# Redesigning a minibinder against a DUF4352 protein

The target was a DUF4352 domain-containing protein from Acinetobacter rudis.

Target sequence: MITVNSYAEKLEIISSWFDEGPSNDEGIPLYVFTINLTQVDHKLIGEYCYVSNYGKRDDCNNPIRGKKISTGLYQVDFNSSFGGKNGLAEIKFLDKKMYWIVHRFPRYGAYSIPKESTLVLD

Starting binder: NEEELEELQRLLFQRLRRLFRRLMRYAFRLAIRAEGEDEDEEEVRSARTLMRAIVKAYFDLREFAAEFFEELERQ

Structure prediction before any mutation:
């Protein structure tokens, strides 16, 4: 349910961010990294999907949850569908781009996520 | 000619990327709404299955399009 009150709350904002690697000779991208986000009050909720090895390895449907550190800067935690847990990353929004940087890779399991990436809004 | 075919292929891939991103955003919106209302596990699972299908379709379409343009260049 969407409610409007005295400017104390903002409506949910949904955005999609995308980074695609170079294509091989058959036109298939090396990787595709997507992050879908919504923001409610100072919390960031979303998920990532990272498909690599020209489509043959996918690490998708992975929740992201984060908190605002400062304007345009969020610290997020995530797990990998390959079993890795407690990954920690930073998301920075600047000039219609999103900068993704992992500070702590997931532990106690495997993962397939990039250390850093610059994603663009559709 | 070959330059025109390469330009058309580049434009097609750009359009496929835009469509893929829009479909992924739509599927995510469905998943978020399903979680928020009554936490319908089946609807959430269905939305996530849709996201995986969209990813697979995107890669399959990229491969198909590349093969199509290769055949056009041979003619």
């Amino acid at each position: 349910m969407i409610t409007v009150n005295s400017y104390a709350e903002k409506l949910e904002i949904i955005s999609s961010w995308f980074d695609e690697g170079p294509s091989n000779d058959e036109g298939i991208p090396l990787y595709v990294f997507t992050i879908n986000l919504t923001q409610v009050d100072h919390k960031l909720i979303g998920e990532y999907c990272y498909v690599s090895n020209y489509g043959k390895r996918d690490d998708c449907n992975n929740p992201i949850r984060g908190k605002k550190i400062s304007t345009g800067l969020y610290q997020v935690d995530f797990n990998s569908s390959f079993g890795g847990k407690n990954g920690l990353a930073e998301i920075k929004f600047l000039d219609k781009k999103m900068y993704w940087i992992v500070h702590r890779f997931p532990r106690y399991g495997a993962y397939s996520i990039p250390k850093e990436s610059t994603l663009v809004l559709d | 000619n070959e330059e025109e075919l390469e330009e058309l292929q580049r434009l097609l891939f750009q359009r496929l990327r835009r469509l893929f991103r829009r479909l992924m955003r739509y599927a995510f919106r469905l998943a978020i709404r399903a979680e928020g209302e009554d936490e319908d596990e089946e609807e959430v699972r269905s939305a996530r299955t849709l996201m995986r299908a969209i990813v697979k379709a995107y890669f399959d379409l990229r491969e198909f399009a590349a093969e199509f343009f290769e055949e056009l260049e041979r003619q």

Every structure and binding outcome here was computed, and none was measured.

## 1. R25M, R48W, F59M

The first candidate combined R25M in helix 1 with R48W and F59M in helix 2, and it ranked far better than the start. M25 gave up a salt bridge to target D122 but lay along strand residues I14, S15 and S16. Where R48 had met only target N61, the broad tryptophan ring also covered E47 and P63. M59 kept the phenylalanine's contacts except target I28. The added packing may have helped, though no substitution was isolated. This candidate became the reference.

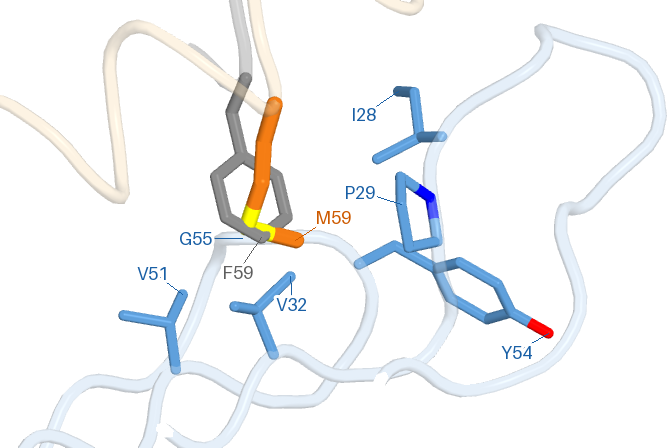
F59M, with the old side chain gray, the new one orange, and target I28, P29, V32, V51, Y54 and G55 blue. Only one of the repeated predictions is pictured each time, with dashes for its possible hydrogen bonds; a bond that most other predictions lack is treated as absent in the text.

## 2. R21F, R62F, A66S

With R21F in helix 1 and R62F and A66S in helix 2, predicted affinity fell sharply. R21 had hydrogen-bonded to the backbone of target S16, and R62 had engaged target E20 and S23, whereas A66 only grazed the surface. Phenylalanine cannot replace those polar bonds, perhaps explaining why no reliable complex emerged.

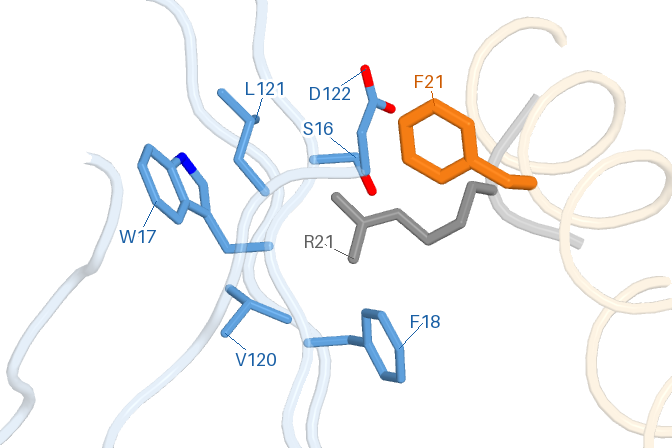
R21F overlaid on the reference pose, near target S16, F18, L121 and D122.

## 3. F20Y, I32S, E63F

F20Y and I32S in helix 1, with E63F in helix 2, were far inferior by the score. Binder F20 had rested on target T34, I32 had brushed target E12 and I45, and E63 had lain against target I28, near the like-charged E26. The candidate's placement was uncertain, leaving the cause unresolved.

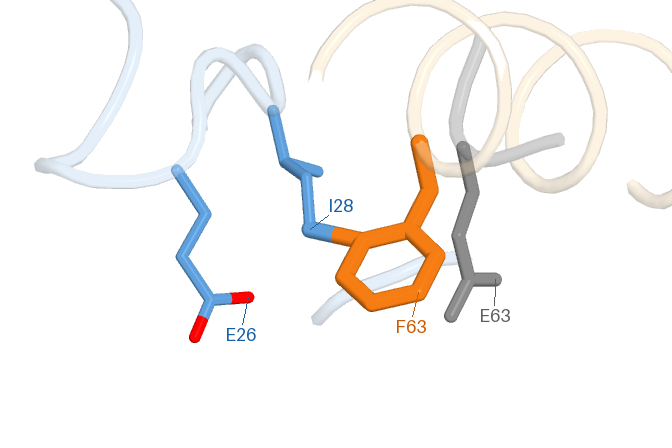
E63F beside target E26 and I28.

## 4. F28Y

The single helix 1 substitution F28Y was predicted to strengthen binding. The ring stayed against target N36, L37 and E47, exchanged G46 for I14, and now hydrogen-bonded to T38. Tyrosine probably suited this partly polar patch by adding a hydroxyl while preserving aromatic packing. Binder R17 also regained a salt bridge to target E20. Y28 was carried forward.

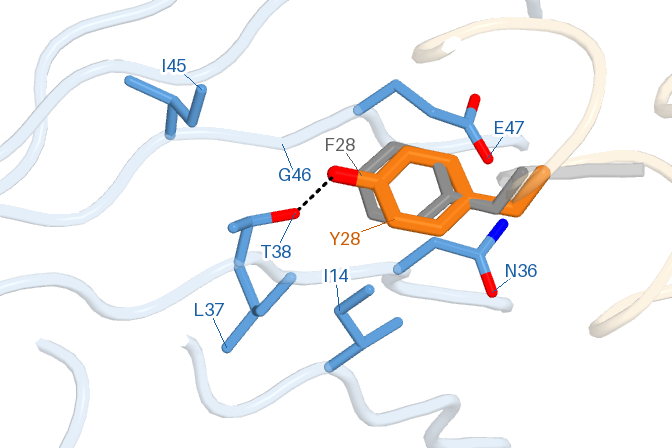
F28Y among target I14, N36, L37, T38 and E47.

## 5. L19A, G36R, E63R

The modelled interface deteriorated greatly with L19A and G36R in helix 1 and E63R in helix 2. Position 19 had no lasting target contact in either form. R36 gained a salt bridge to target E12, and R63 lay against target E26 and I28 without the former like-charge pairing. These seemingly favorable contacts did not explain the loss.

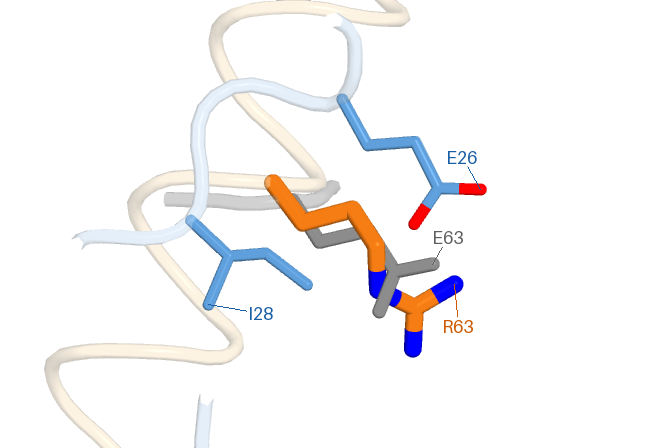
E63R next to target E26 and I28.

## 6. M24A, R29H, E63D

A candidate carrying M24A, R29H and E63D ranked far worse and could not be placed reliably. In helix 1, M24 had leaned on target N36, while R29 had skimmed target I14. Alanine may have left a gap, and aspartate at binder position 63 kept the negative charge on a shorter side chain.

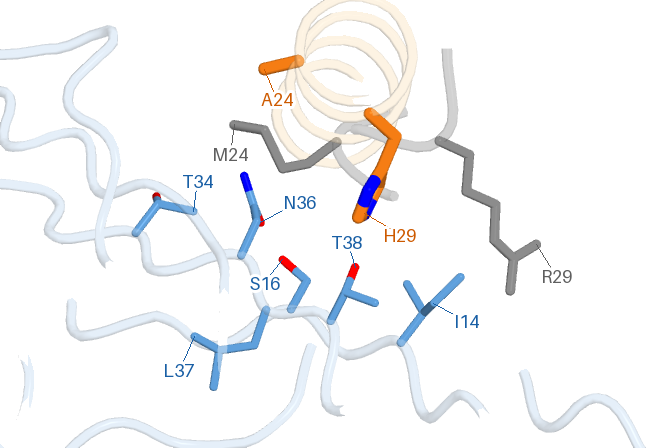
R29H and M24A with target I14, S16, T34 and N36.

## 7. F20Y, R21Y, M51I

F20Y, R21Y and M51I were predicted to weaken binding greatly. Binder F20 and R21 had shared target F18, with F20 also covering V32 and T34, while M51 in helix 2 had met target E47. A hydroxyl at position 20 may have been unwelcome on that largely nonpolar patch, but no dependable structure supported this guess.

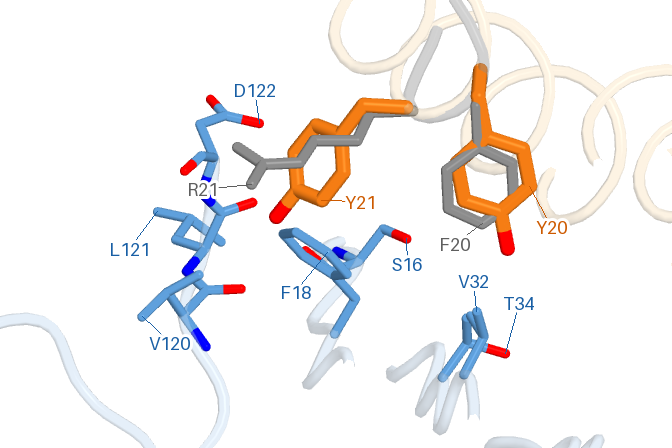
R21Y and F20Y superimposed on the reference pose, with target F18, V32, T34 and D122.

## 8. I32Q, W48T, Y58H

Predicted affinity fell steeply after I32Q, W48T and Y58H, and the binding pose became uncertain. Binder I32 had made only glancing contacts. In helix 2, however, W48 had spanned target E47, N61 and P63, and Y58 had touched target V32 and hydrogen-bonded to E20. The smaller replacements probably lacked that reach.

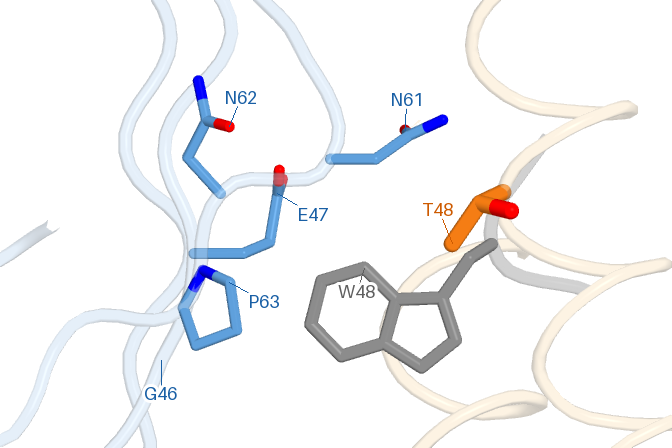
W48T placed on the reference pose, beside target E47, N61 and P63.

## 9. V55M

On its own, V55M in helix 2 was far inferior by the score. Valine had nestled against target V32, C49 and V51, a hydrophobic patch on the strands. Methionine is also nonpolar, yet it gave no trustworthy complex, suggesting that its longer side chain did not fit.

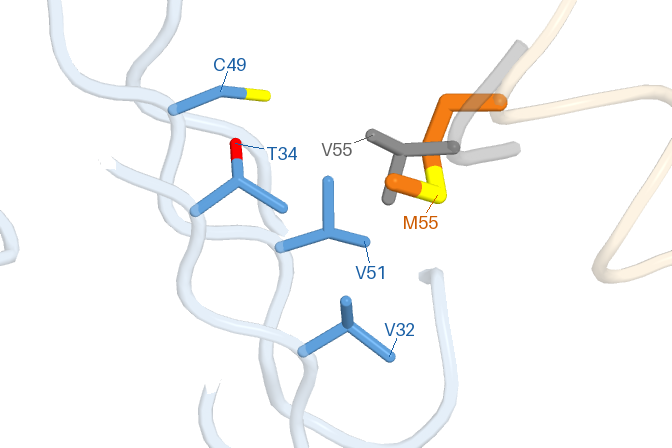
V55M overlaid on the reference pose, against target V32, T34, C49 and V51.

## 10. R17A, K56P, E63Q

Together, R17A, K56P and E63Q ranked far worse. R17 in helix 1 had paired with target E20, and K56 with target D58 and the G55 backbone. Neither replacement could supply those bonds, and proline may also have distorted helix 2. With no settled pose, the effect of neutralizing binder E63 was unclear.

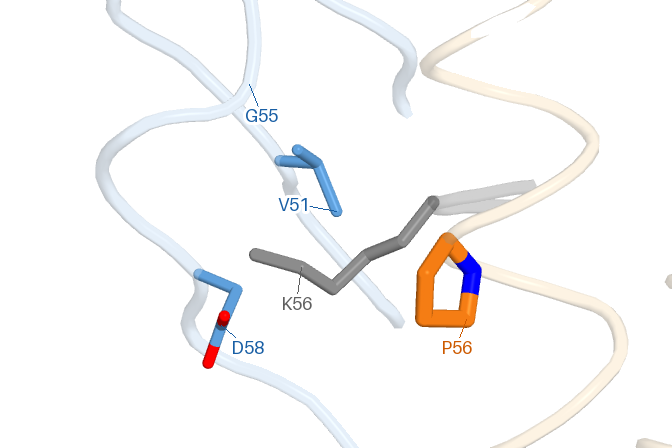
K56P set on the reference pose, near target V51, G55 and D58.

## 11. M25R

The helix 1 reversion M25R was predicted to weaken binding severely, and it left the binder's position in doubt. Methionine had lain along target I14, S15 and S16. An uncharged side chain apparently suited that strand better in this reference, although the starting binder had accommodated arginine there.

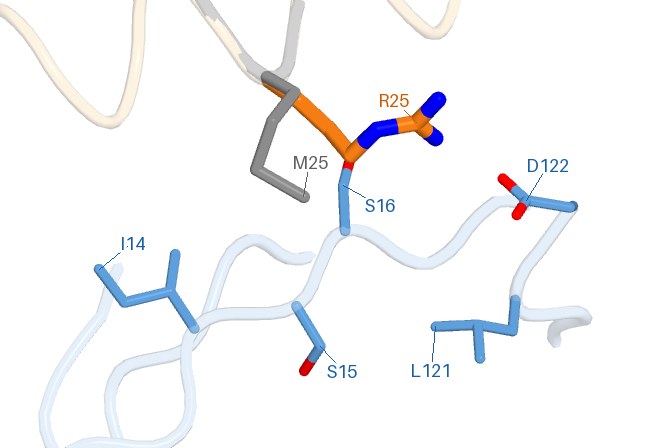
M25R superimposed on the reference pose, with target I14, S15, S16 and D122.

## 12. R17I, M24R, Y28E

Three helix 1 substitutions, R17I, M24R and Y28E, made predicted affinity fall a long way. I17 could not form a salt bridge to target E20, R24 put a charge where methionine had met target N36, and E28 replaced a well-packed ring with an acid near target E47. Any of these could have contributed, as no reliable arrangement was found.

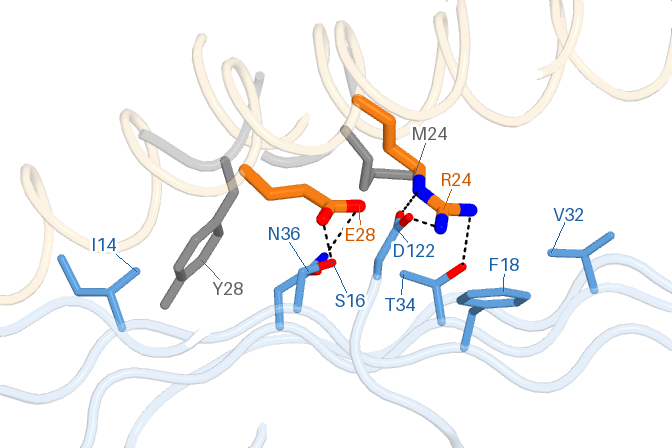
Y28E and M24R among target I14, S16, F18 and N36.

## 13. E63W

With E63W alone, the modelled interface deteriorated markedly. Tryptophan kept the contact with target loop residue I28 and removed the like charge near E26. Elsewhere, binder Y28 lost target E47, and binder M59 lost target P29 and G55. The bulky ring may have shifted the binder, outweighing any relief from repulsion.

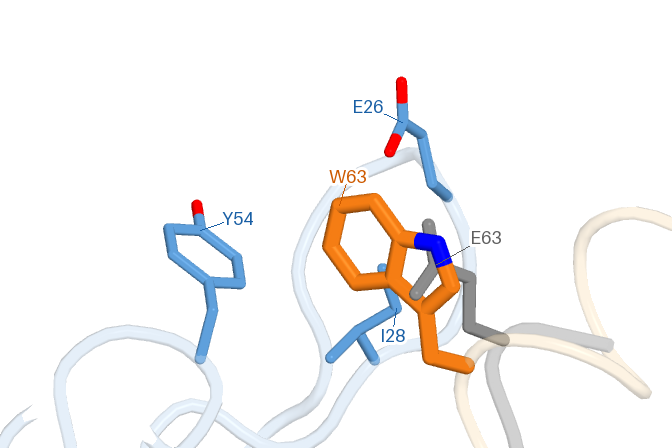
E63W beside target E26, I28 and Y54.

## 14. M25R, G36R, M59I

The combination of M25R, G36R and M59I was superior by the score. R25 left the target's I14–S16 strand for its M1, R36 formed a salt bridge to target E12, and I59 kept a compact footprint on target V32, V51 and G55. Binder M24 also reached target F18. M25R had ranked far worse alone, and G36R had appeared in a losing candidate, so context evidently mattered. All three entered the reference, with individual credit unknown.

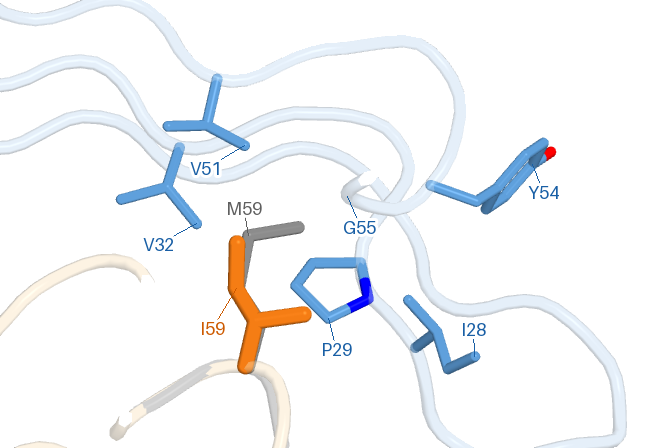
M59I with target I28, P29, V32, V51, Y54 and G55.

## 15. R29I, K56N, E63Y

R29I, K56N and E63Y ranked far worse than the new reference and yielded no dependable pose. Binder R29 had hydrogen-bonded to target T3, which an isoleucine side chain cannot do, and neutral N56 could not retain the salt bridge to target D58. Those losses, or the added bulk at position 63, may have been responsible.

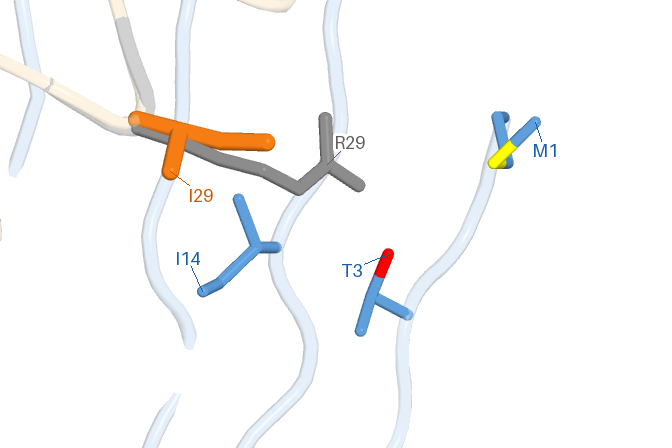
R29I overlaid on the reference pose, near target M1, T3 and I14.

## 16. W48R

Predicted affinity fell heavily with the reversion W48R, and the complex could no longer be modelled with confidence. Tryptophan had covered target E47, N61 and P63. Although arginine could in principle pair with E47, this patch seemed to favor a broad, flat ring over a complementary charge.

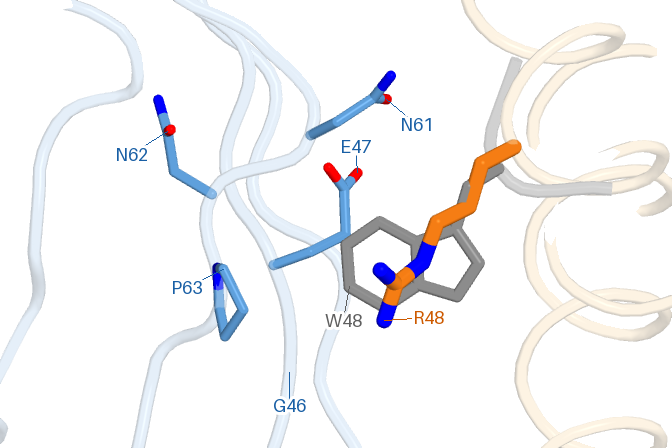
W48R placed on the reference pose, beside target E47, N61 and P63.

## 17. R17N, R36A, R52Y

R17N, R36A and R52Y were predicted to weaken binding drastically. The arginines, two in helix 1 and one in helix 2, had formed salt bridges to target E20, E12 and D58, respectively. Removing these dispersed charge pairs together plausibly explained why the binder found no clear placement.

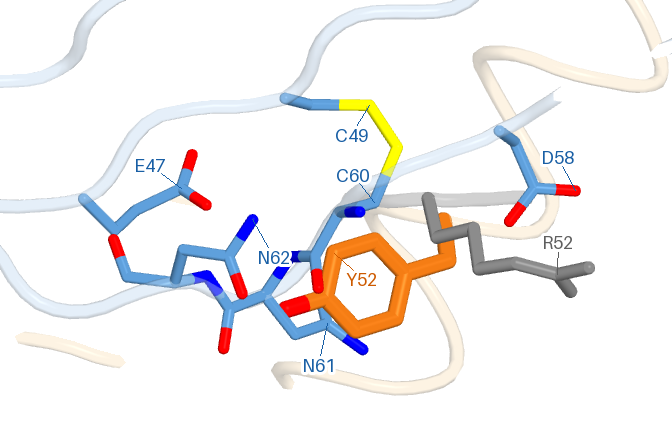
R52Y set on the reference pose, with target E47, D58, C60 and N61.

## The resulting design

Candidate 14 was the best overall and ranked far better than the start. It differed by F28Y, G36R, R48W and F59I, since position 25 had returned to arginine.

Final binder: NEEELEELQRLLFQRLRRLFRRLMRYAYRLAIRAEREDEDEEEVRSAWTLMRAIVKAYIDLREFAAEFFEELERQ

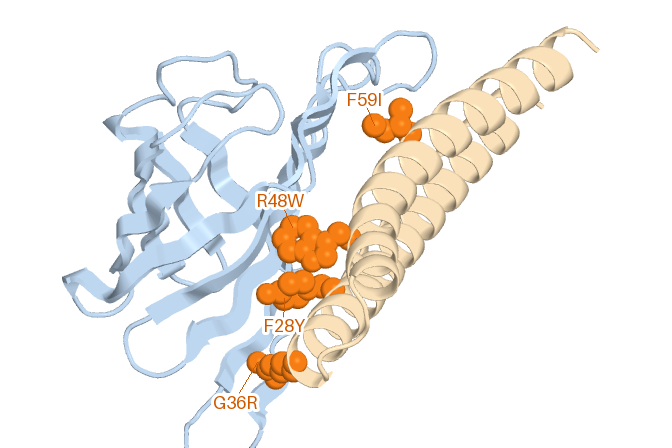
The final complex, with the target pale blue, the binder pale orange, and side chains that differ from the start as orange spheres.

## What this target wants from a binder

The predictions favored two helices laid across the target's strands and neighboring loops. Single substitutions gave the clearest guidance: tyrosine at binder position 28 to pack and hydrogen-bond to target T38, tryptophan at 48 to cover target E47, N61 and P63, and compact valine at 55 against target V32, C49 and V51. Nonpolar binder residues F20, M24 and I59 extended the packing, though none was tested alone.

The favored design also met the target's acids with positive side chains: binder R17 and R62 at target E20, R36 at target E12, and R52 and K56 at target D58. Support for these came only from grouped substitutions.

The predictions argued against stripping those charges, lengthening residue 55, removing the ring at 48 or, less certainly, placing proline in helix 2. They also favored keeping binder E63 despite its closeness to target E26. Every candidate that changed it ranked far worse, although only E63W was tried by itself.